# A nanobody against the KH-like domain of Der

The starting design was a 124-residue nanobody modelled against the KH-like domain of the GTPase Der from Mesoplasma florum. It lay across the target's strands and adjoining loops, using its CDRs and part of its framework.

Target sequence: KKIKTSVFNEVLNKAQLINPAPNFNGGRLKIYYGAQVEAYLPTFVLFVNNPDYVHFSYKRFLENQIRLQFGFEGVPMSIIFRERK

Starting design: QVQLQESGGGLVQPGSSLRLSCAASGFAFSDYVMHWVRQAPGKGPEWVSYISDNGGTINYATSVKGRFSISRDNPSKTLYLQMNSLRPEDSAVYYCAALDFKLEDNKVLQTKYRGQGTQVTVSS

Modelled complex:
Amino acid sequence: KKIKTSVFNEVLNKAQLINPAPNFNGGRLKIYYGAQVEAYLPTFVLFVNNPDYVHFSYKRFLENQIRLQFGFEGVPMSIIFRERK
Amino acid sequence: QVQLQESGGGLVQPGSSLRLSCAASGFAFSDYVMHWVRQAPGKGPEWVSYISDNGGTINYATSVKGRFSISRDNPSKTLYLQMNSLRPEDSAVYYCAALDFKLEDNKVLQTKYRGQGTQVTVSS
């Protein structure tokens, strides 16, 4: 199942508005851009200000939002955070 | 020179355990998400497990959950797969794979490396 990148980013932007990331490790996570990438399982790469700002509970929230909007119920998924350079 | 080398495979009886290792060199191992993928004769690749770059996120295919355990040691650049309660259907060549992603000019650039594999055969 391949999700259009524009639709995926709309979901990411809405998620951040509904539940802004907490301050963690000295900063607040800002997600600039995301895309589904080709991999061995459903995989999403999120480009962020600093991957160290990702709190475990916020990662879980993002996963739940992806499942709510796009399914993947019962399927393991990978969410990868990378610094936007 | 990038290298991923799997080891630890062999011929074992059902119910046995094996521990696979994957030694990495030539790239920044700690920046990469690592996977185990297996391929039986005449079949396509089957994803087995992944572990995030810092080891904080781990997932397994349903067929191996509860029996297999993935881990990594970033200082030694080594990935592991502990396989317990092995079954004949686990017979395959097991590959480790390293993936990284960068954003360049609004495009996701993907880097993939894969080893040559280690044979695991579970037979009575």

Residues are numbered sequentially along each chain, not by an antibody scheme. The binder's His35, Val37, Trp47 and Ala97 gathered around Tyr40 in a target loop. From CDR3, Phe101, Leu103 and Val108 covered a largely hydrophobic surface that included target Tyr33, Val37, Val45, Phe47 and Ile80. Binder Asp53 and Asp100 formed salt bridges with target Arg82, and binder Thr57 hydrogen-bonded to target Lys59.

All structures and binding changes described here were computed, not measured.

## 1. F101M

Binder Phe101, which rested against target Val37, Val45 and Ile80, was replaced by methionine. Predicted affinity fell far below that of the starting design, which remained the current lead.

The variant could not be placed reliably on the target. A flexible thioether chain probably covered this hydrophobic patch less well than a broad, rigid ring.

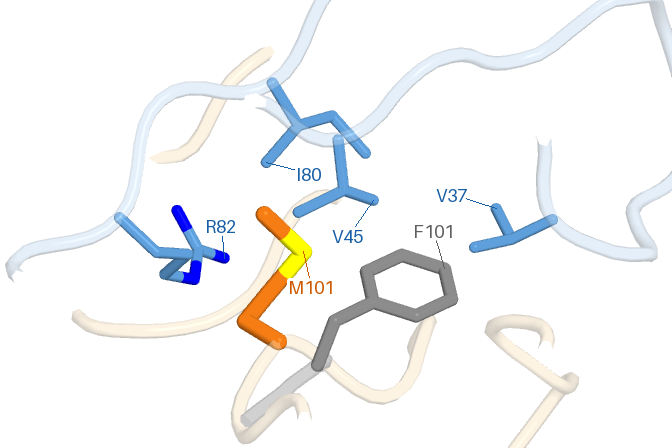
F101M laid onto the earlier pose beside target Val37, Val45, Ile80 and Arg82, with the old side chain gray, the new one orange and target residues blue. Each close-up shows one of several predicted models, with close polar atoms joined by dashes; a bond that most other predictions lack is treated as absent in the text.

## 2. V33Y+H35M

In CDR1, Val33, which touched target Ile80, became tyrosine, and His35, which touched target Tyr40, became methionine. The variant was predicted to perform far worse than the current lead and was dropped.

No dependable binding geometry emerged. Crowding at target Ile80 and the loss of a ring beside Tyr40 are both plausible causes, but their effects could not be separated.

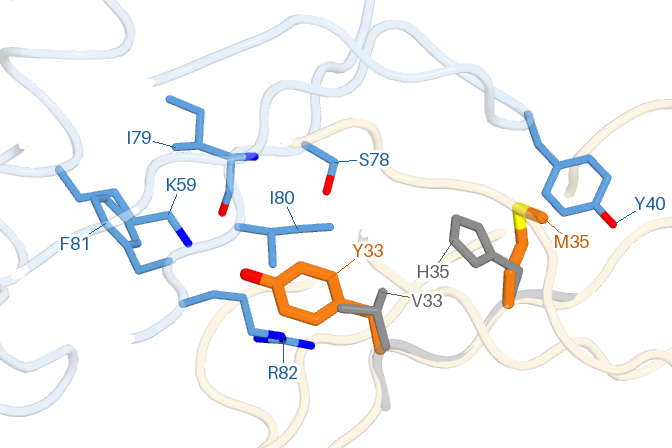
V33Y+H35M laid onto the earlier pose, with target residues including Tyr40 and Ile80.

## 3. K102D+L103W

Binder Lys102, which only grazed target Phe47, became aspartate, while Leu103, set against target Tyr33, Phe47 and Arg84, became tryptophan. The pair greatly weakened predicted binding and was not kept.

The new contacts were uncertain. The indole may have been too large for the leucine's site, or the charge reversal may have disturbed CDR3.

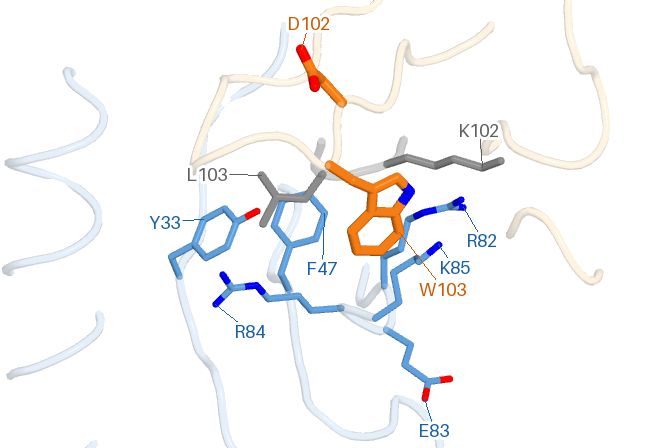
K102D+L103W, with target residues including Tyr33, Phe47 and Arg84.

## 4. T57I

Thr57 in CDR2, hydrogen-bonded to Lys59 on a target helix, was changed to isoleucine. The substitution was unfavorable for modelled binding, and the current lead stood.

The model did not settle on a trustworthy complex. Isoleucine keeps threonine's branching but lacks its hydroxyl, so the lysine presumably lost a polar partner.

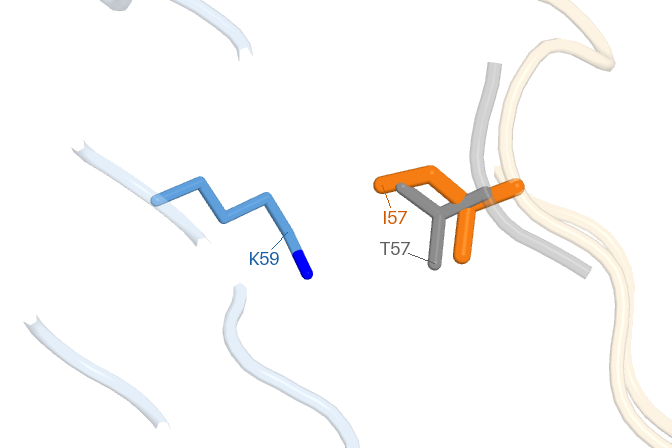
T57I beside target Lys59.

## 5. H35Y

Binder His35, one of the residues around target Tyr40, became tyrosine. This made predicted binding much stronger, and the variant became the current lead.

Tyr35 kept the contact with target Tyr40 and also reached Leu41. Elsewhere, the backbone of binder Asn106 gained a hydrogen bond to target Tyr33. The larger aromatic side chain probably filled the space beside the target loop more completely.

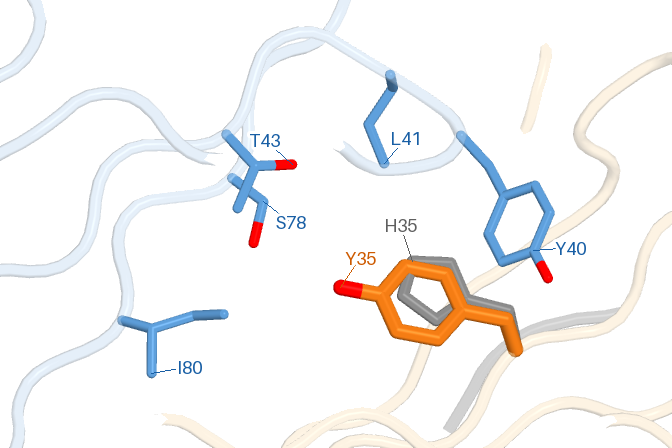
H35Y, with target Tyr40, Leu41, Thr43, Ser78 and Ile80.

## 6. T57E

Binder Thr57, the hydrogen-bond partner of target Lys59, was next changed to glutamate. The computed association was stronger than in the current lead, so T57E was carried forward with H35Y.

Glu57 formed a salt bridge with the lysine, and this pairing of charges probably explains why it helped where isoleucine had not. Binder Asn59 also gained a hydrogen bond to the backbone of target Met77, while the bond from binder Asn106 was lost.

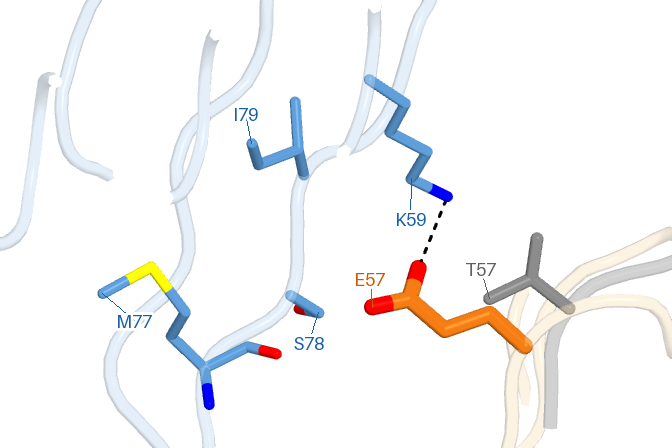
T57E, with target Lys59, Met77, Ser78 and Ile79.

## 7. Y35L

Leucine replaced binder Tyr35, which lay against target Tyr40 and Leu41. Predicted affinity declined steeply from the current lead, and tyrosine was retained.

The variant's position on the target was unresolved. Hydrophobicity alone appeared insufficient here, perhaps because leucine lacks the reach and flat face of tyrosine.

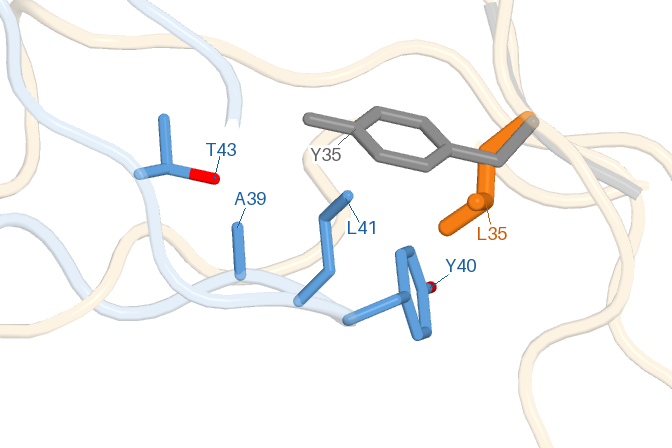
Y35L laid onto the earlier pose, with target Ala39, Tyr40, Leu41 and Thr43.

## 8. V108E

Binder Val108, which in the current lead leaned on target Phe47, became glutamate. The variant performed far worse in the prediction and was set aside.

No reliable arrangement was found. A carboxylate beside the phenyl ring would probably have to shed water without gaining a compensating partner.

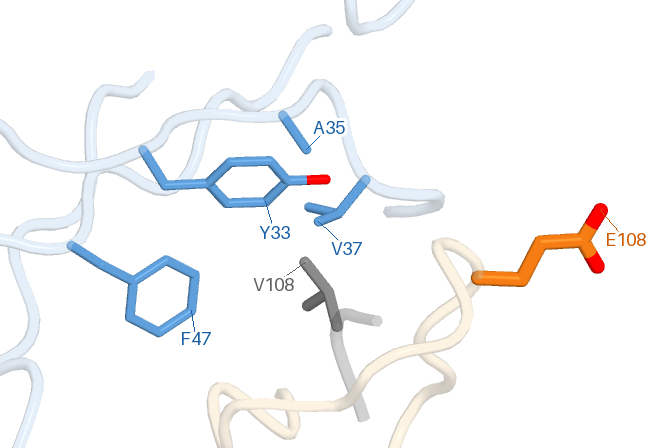
V108E laid onto the earlier pose, with target Tyr33, Ala35, Val37 and Phe47.

## 9. V108Y

The same binder valine, next to target Phe47, was changed to tyrosine. This sharply weakened modelled binding, leaving the current lead in place.

Tyr108 touched target Val37 and Val45 as well as Phe47. However, binder Asn59 lost its hydrogen bond to target Met77, and binder Lys112 lost contact with target Tyr40. The bulky ring may have won its local contacts by shifting the rest of the nanobody.

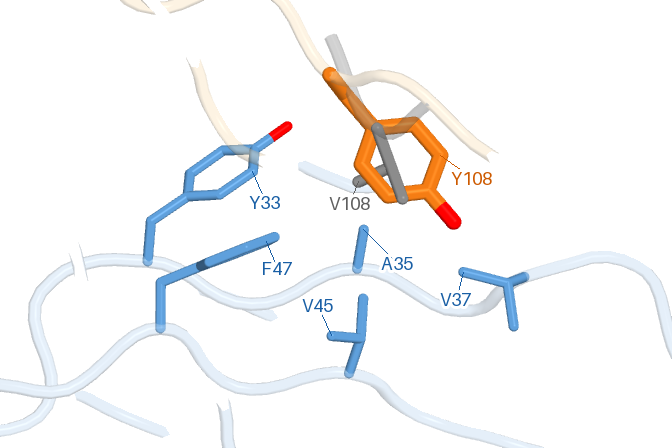
V108Y, with target Tyr33, Ala35, Val37, Val45 and Phe47.

## 10. Y35H

Binder Tyr35, in contact with target Tyr40 and Leu41, was returned to histidine. The reversion was strongly unfavorable for predicted binding and was not adopted.

His35 still met target Tyr40 but no longer reached Leu41. Binder Leu99 gained contact with Tyr40, and the backbone hydrogen bond from binder Asn106 to target Tyr33 returned. That bond thus accompanied both a gain and a loss, suggesting that the benefit in variant 5 came mainly from the tyrosine's own fit.

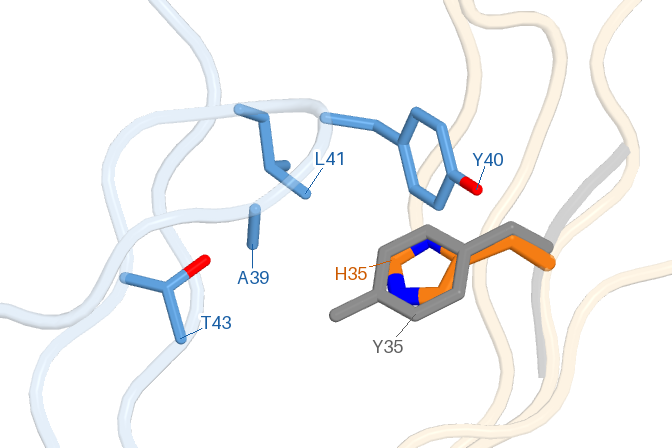
Y35H, with target Ala39, Tyr40, Leu41 and Thr43.

## 11. V108G

Glycine replaced binder Val108, removing the side chain that met target Phe47. This made computed binding much weaker, and valine stayed.

The complex could not be modelled with confidence. Glycine may have left a gap or loosened CDR3. Together with the glutamate and tyrosine variants, this pointed to a site suited to a compact nonpolar group.

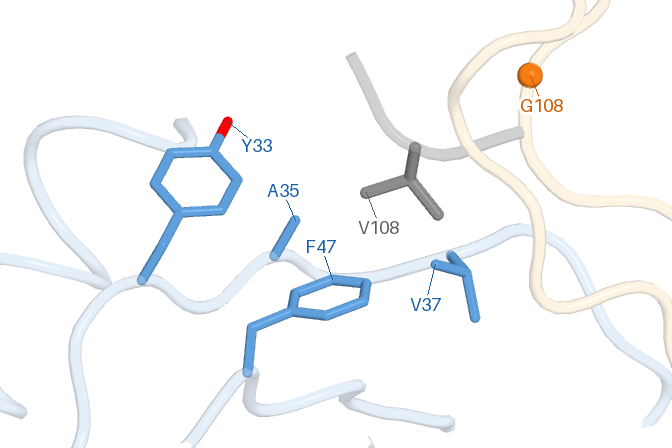
V108G laid onto the earlier pose, with target Tyr33, Ala35, Val37 and Phe47.

## 12. D53E+A97K

Binder Asp53, salt-bridged to target Arg82, became glutamate, and binder Ala97, beside target Tyr40, became lysine. The predicted association was far weaker than in the current lead, and neither substitution was kept.

Glu53 preserved the salt bridge and lay along the arginine. Lys97 touched and hydrogen-bonded to target Tyr40, which gained contact with binder Pro45 but lost it with Tyr35. Binder Asn59 lost its bond to target Met77, and binder Leu99 parted from target Ala39. The long lysine may have disrupted the pocket around Tyr40, although neither change was tested alone.

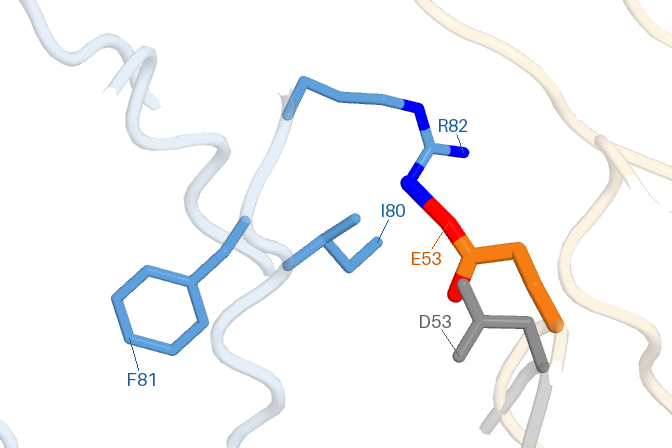
D53E, with target Ile80, Phe81 and Arg82.

## 13. E57L

Binder Glu57, which paired with target Lys59, became leucine. Expected affinity dropped far below that of the current lead, so glutamate was retained.

Leu57 rested against target Lys59 and Phe81, but the salt bridge was gone. Binder Asn59 lost its hydrogen bond, and Asn106 regained its own. As with isoleucine, nonpolar surface seemed a poor exchange for a polar interaction with the lysine.

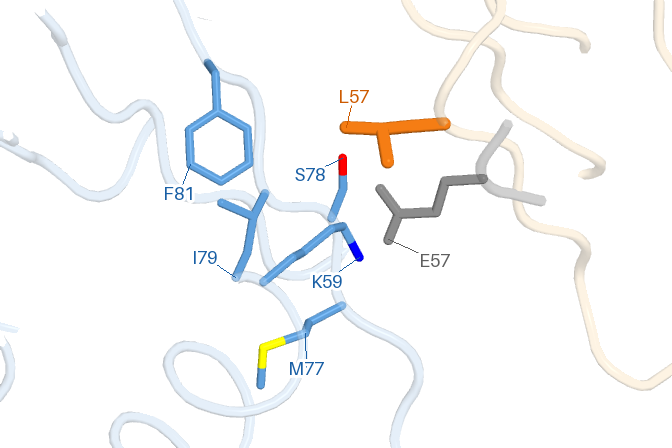
E57L, with target residues including Lys59 and Phe81.

## 14. Y35R

Arginine took the place of binder Tyr35 beside target Tyr40 and Leu41. In the model, the variant fared far worse than the current lead and went no further.

Its placement remained doubtful. Arginine has ample length, but it would probably bring an unpaired charge into a largely nonpolar cluster.

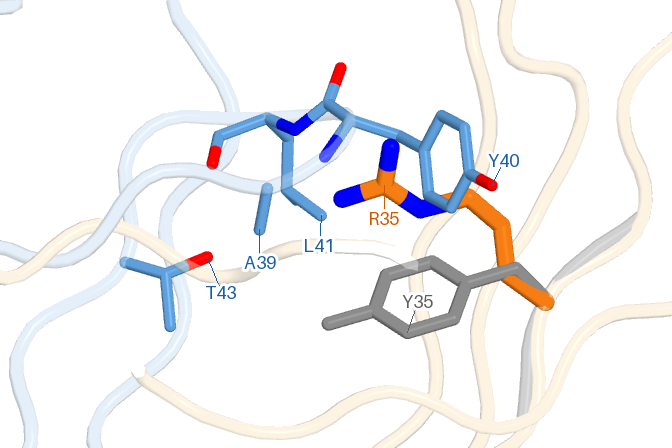
Y35R laid onto the earlier pose, with target Ala39, Tyr40, Leu41 and Thr43.

## 15. F101I

Binder Phe101, spanning target Val37, Val45 and Ile80, became isoleucine. The substitution weakened predicted binding, and phenylalanine stayed.

Ile101 still touched target Val37 and Val45, and its backbone hydrogen-bonded to Arg82, but it no longer reached Ile80. Other contacts rearranged: binder Gln110 met target Val37, and binder Lys112 traded target Tyr40 for a hydrogen bond to the Glu38 backbone. Binder Asn59 lost its hydrogen bond, and Leu99 its contact with target Ala39. Like methionine, isoleucine appeared unable to match the ring's coverage.

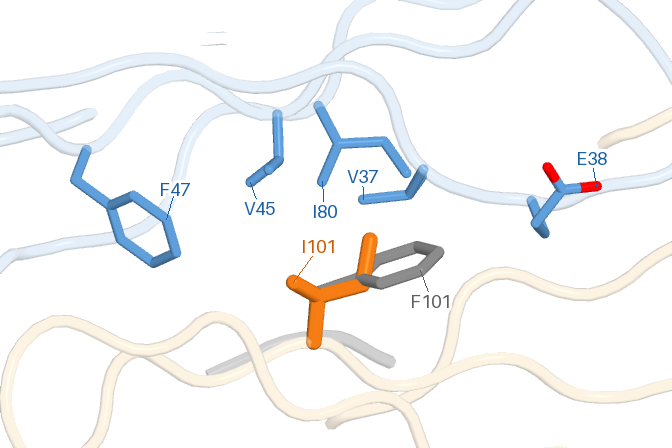
F101I, with target Val37, Glu38, Val45, Phe47 and Ile80.

## 16. N59L+K102Y

Binder Asn59, which touched target Pro76 and hydrogen-bonded to the Met77 backbone, became leucine, and binder Lys102, at the fringe of target Phe47, became tyrosine. The pair was favorable for predicted binding, and this variant became the current lead.

Leu59 settled against target Ser78, while Tyr102 made only glancing contact with Phe47. The asparagine's hydrogen bond was apparently dispensable in this setting. The contacts did not clearly explain the gain, and neither substitution could be credited alone.

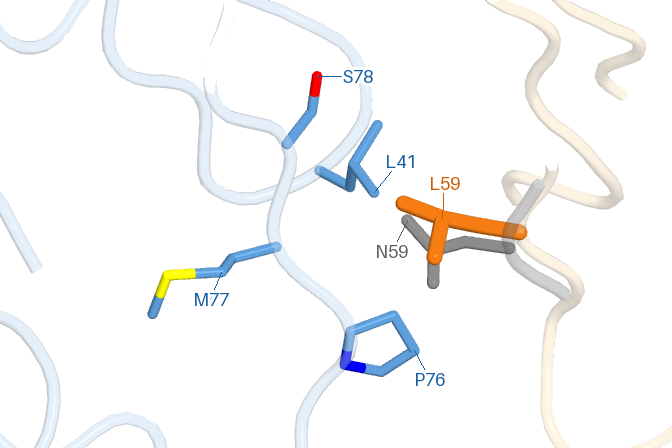
N59L, with target Leu41, Pro76, Met77 and Ser78.

## 17. D100G+Q110I

Binder Asp100, salt-bridged to target Arg82, became glycine, and binder Gln110, which by now only brushed target Val37 and Glu38, became isoleucine. Together they made modelled binding weaker, and the current lead was unchanged.

Gly100 had no consistent contact with the target. Ile110 lay more firmly against target Val37 and Glu38, and binder Leu99 reached target Tyr40. The lost salt bridge or a more flexible loop may have outweighed this added packing, but the substitutions were not tested separately.

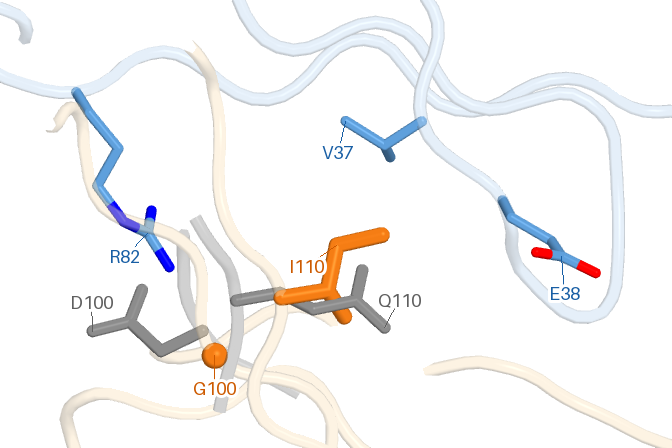
D100G+Q110I, with target Val37, Glu38 and Arg82.

## 18. E57T+L103G

Binder Glu57, paired with target Lys59, reverted to threonine, and binder Leu103, among target Tyr33, Phe47 and Arg84, became glycine. The computed association was far weaker than in the current lead, and the variant was discarded.

No well-defined complex resulted. Threonine had already ranked below glutamate, and removing the leucine side chain probably added to the loss, though its share was unknown.

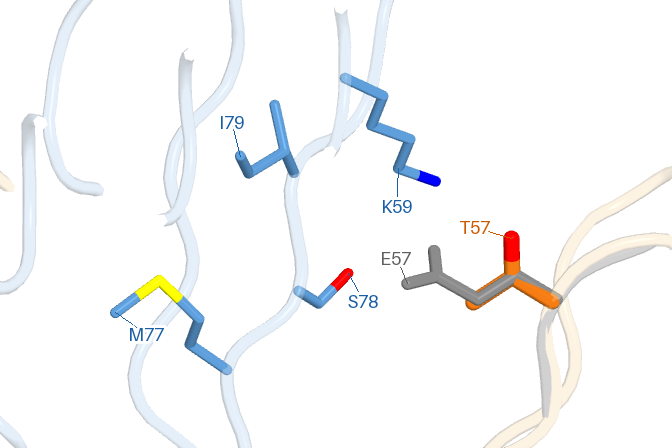
E57T laid onto the earlier pose, with target Lys59, Met77, Ser78 and Ile79.

## The final design

The best design was variant 16, carrying H35Y+T57E+N59L+K102Y. It was predicted to bind far better than the starting design, and its interface was modelled with confidence.

Final design: QVQLQESGGGLVQPGSSLRLSCAASGFAFSDYVMYWVRQAPGKGPEWVSYISDNGGEILYATSVKGRFSISRDNPSKTLYLQMNSLRPEDSAVYYCAALDFYLEDNKVLQTKYRGQGTQVTVSS

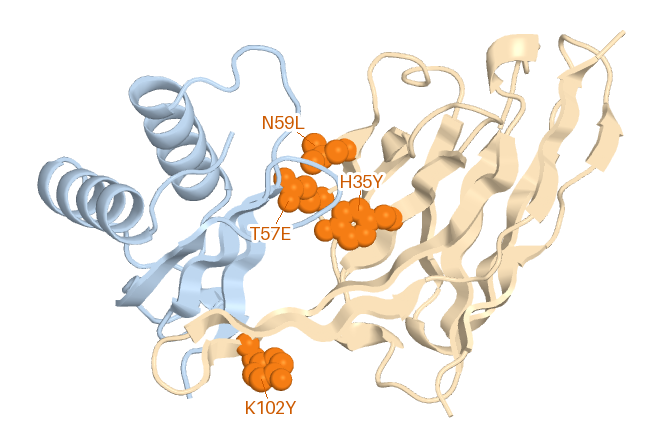
The whole final complex, with the target pale blue, the binder pale orange and the side chains that differ from the start as orange spheres.

## What the target wants from a binder

Around target Tyr40 and Leu41, the predictions favored tyrosine at binder position 35, supported by binder Val37, Trp47 and a small Ala97. On the target's hydrophobic strand surface, they favored a phenylalanine at binder position 101 and a compact valine at 108. Binder Leu103 also covered this surface, although it was varied only alongside other substitutions.

Near the target's basic residues, the predictions favored acidic partners: Glu57 for target Lys59 and, on less direct evidence, Asp53 and Asp100 for target Arg82. Binder Leu59 and Tyr102 were supported only as a pair.

The predictions argued against histidine, leucine or arginine at binder position 35, aliphatic residues at 57, methionine or isoleucine at 101, and an acidic, bulky or absent side chain at 108. Added local contacts tended not to help when they came at the expense of a salt bridge or the fit around target Tyr40.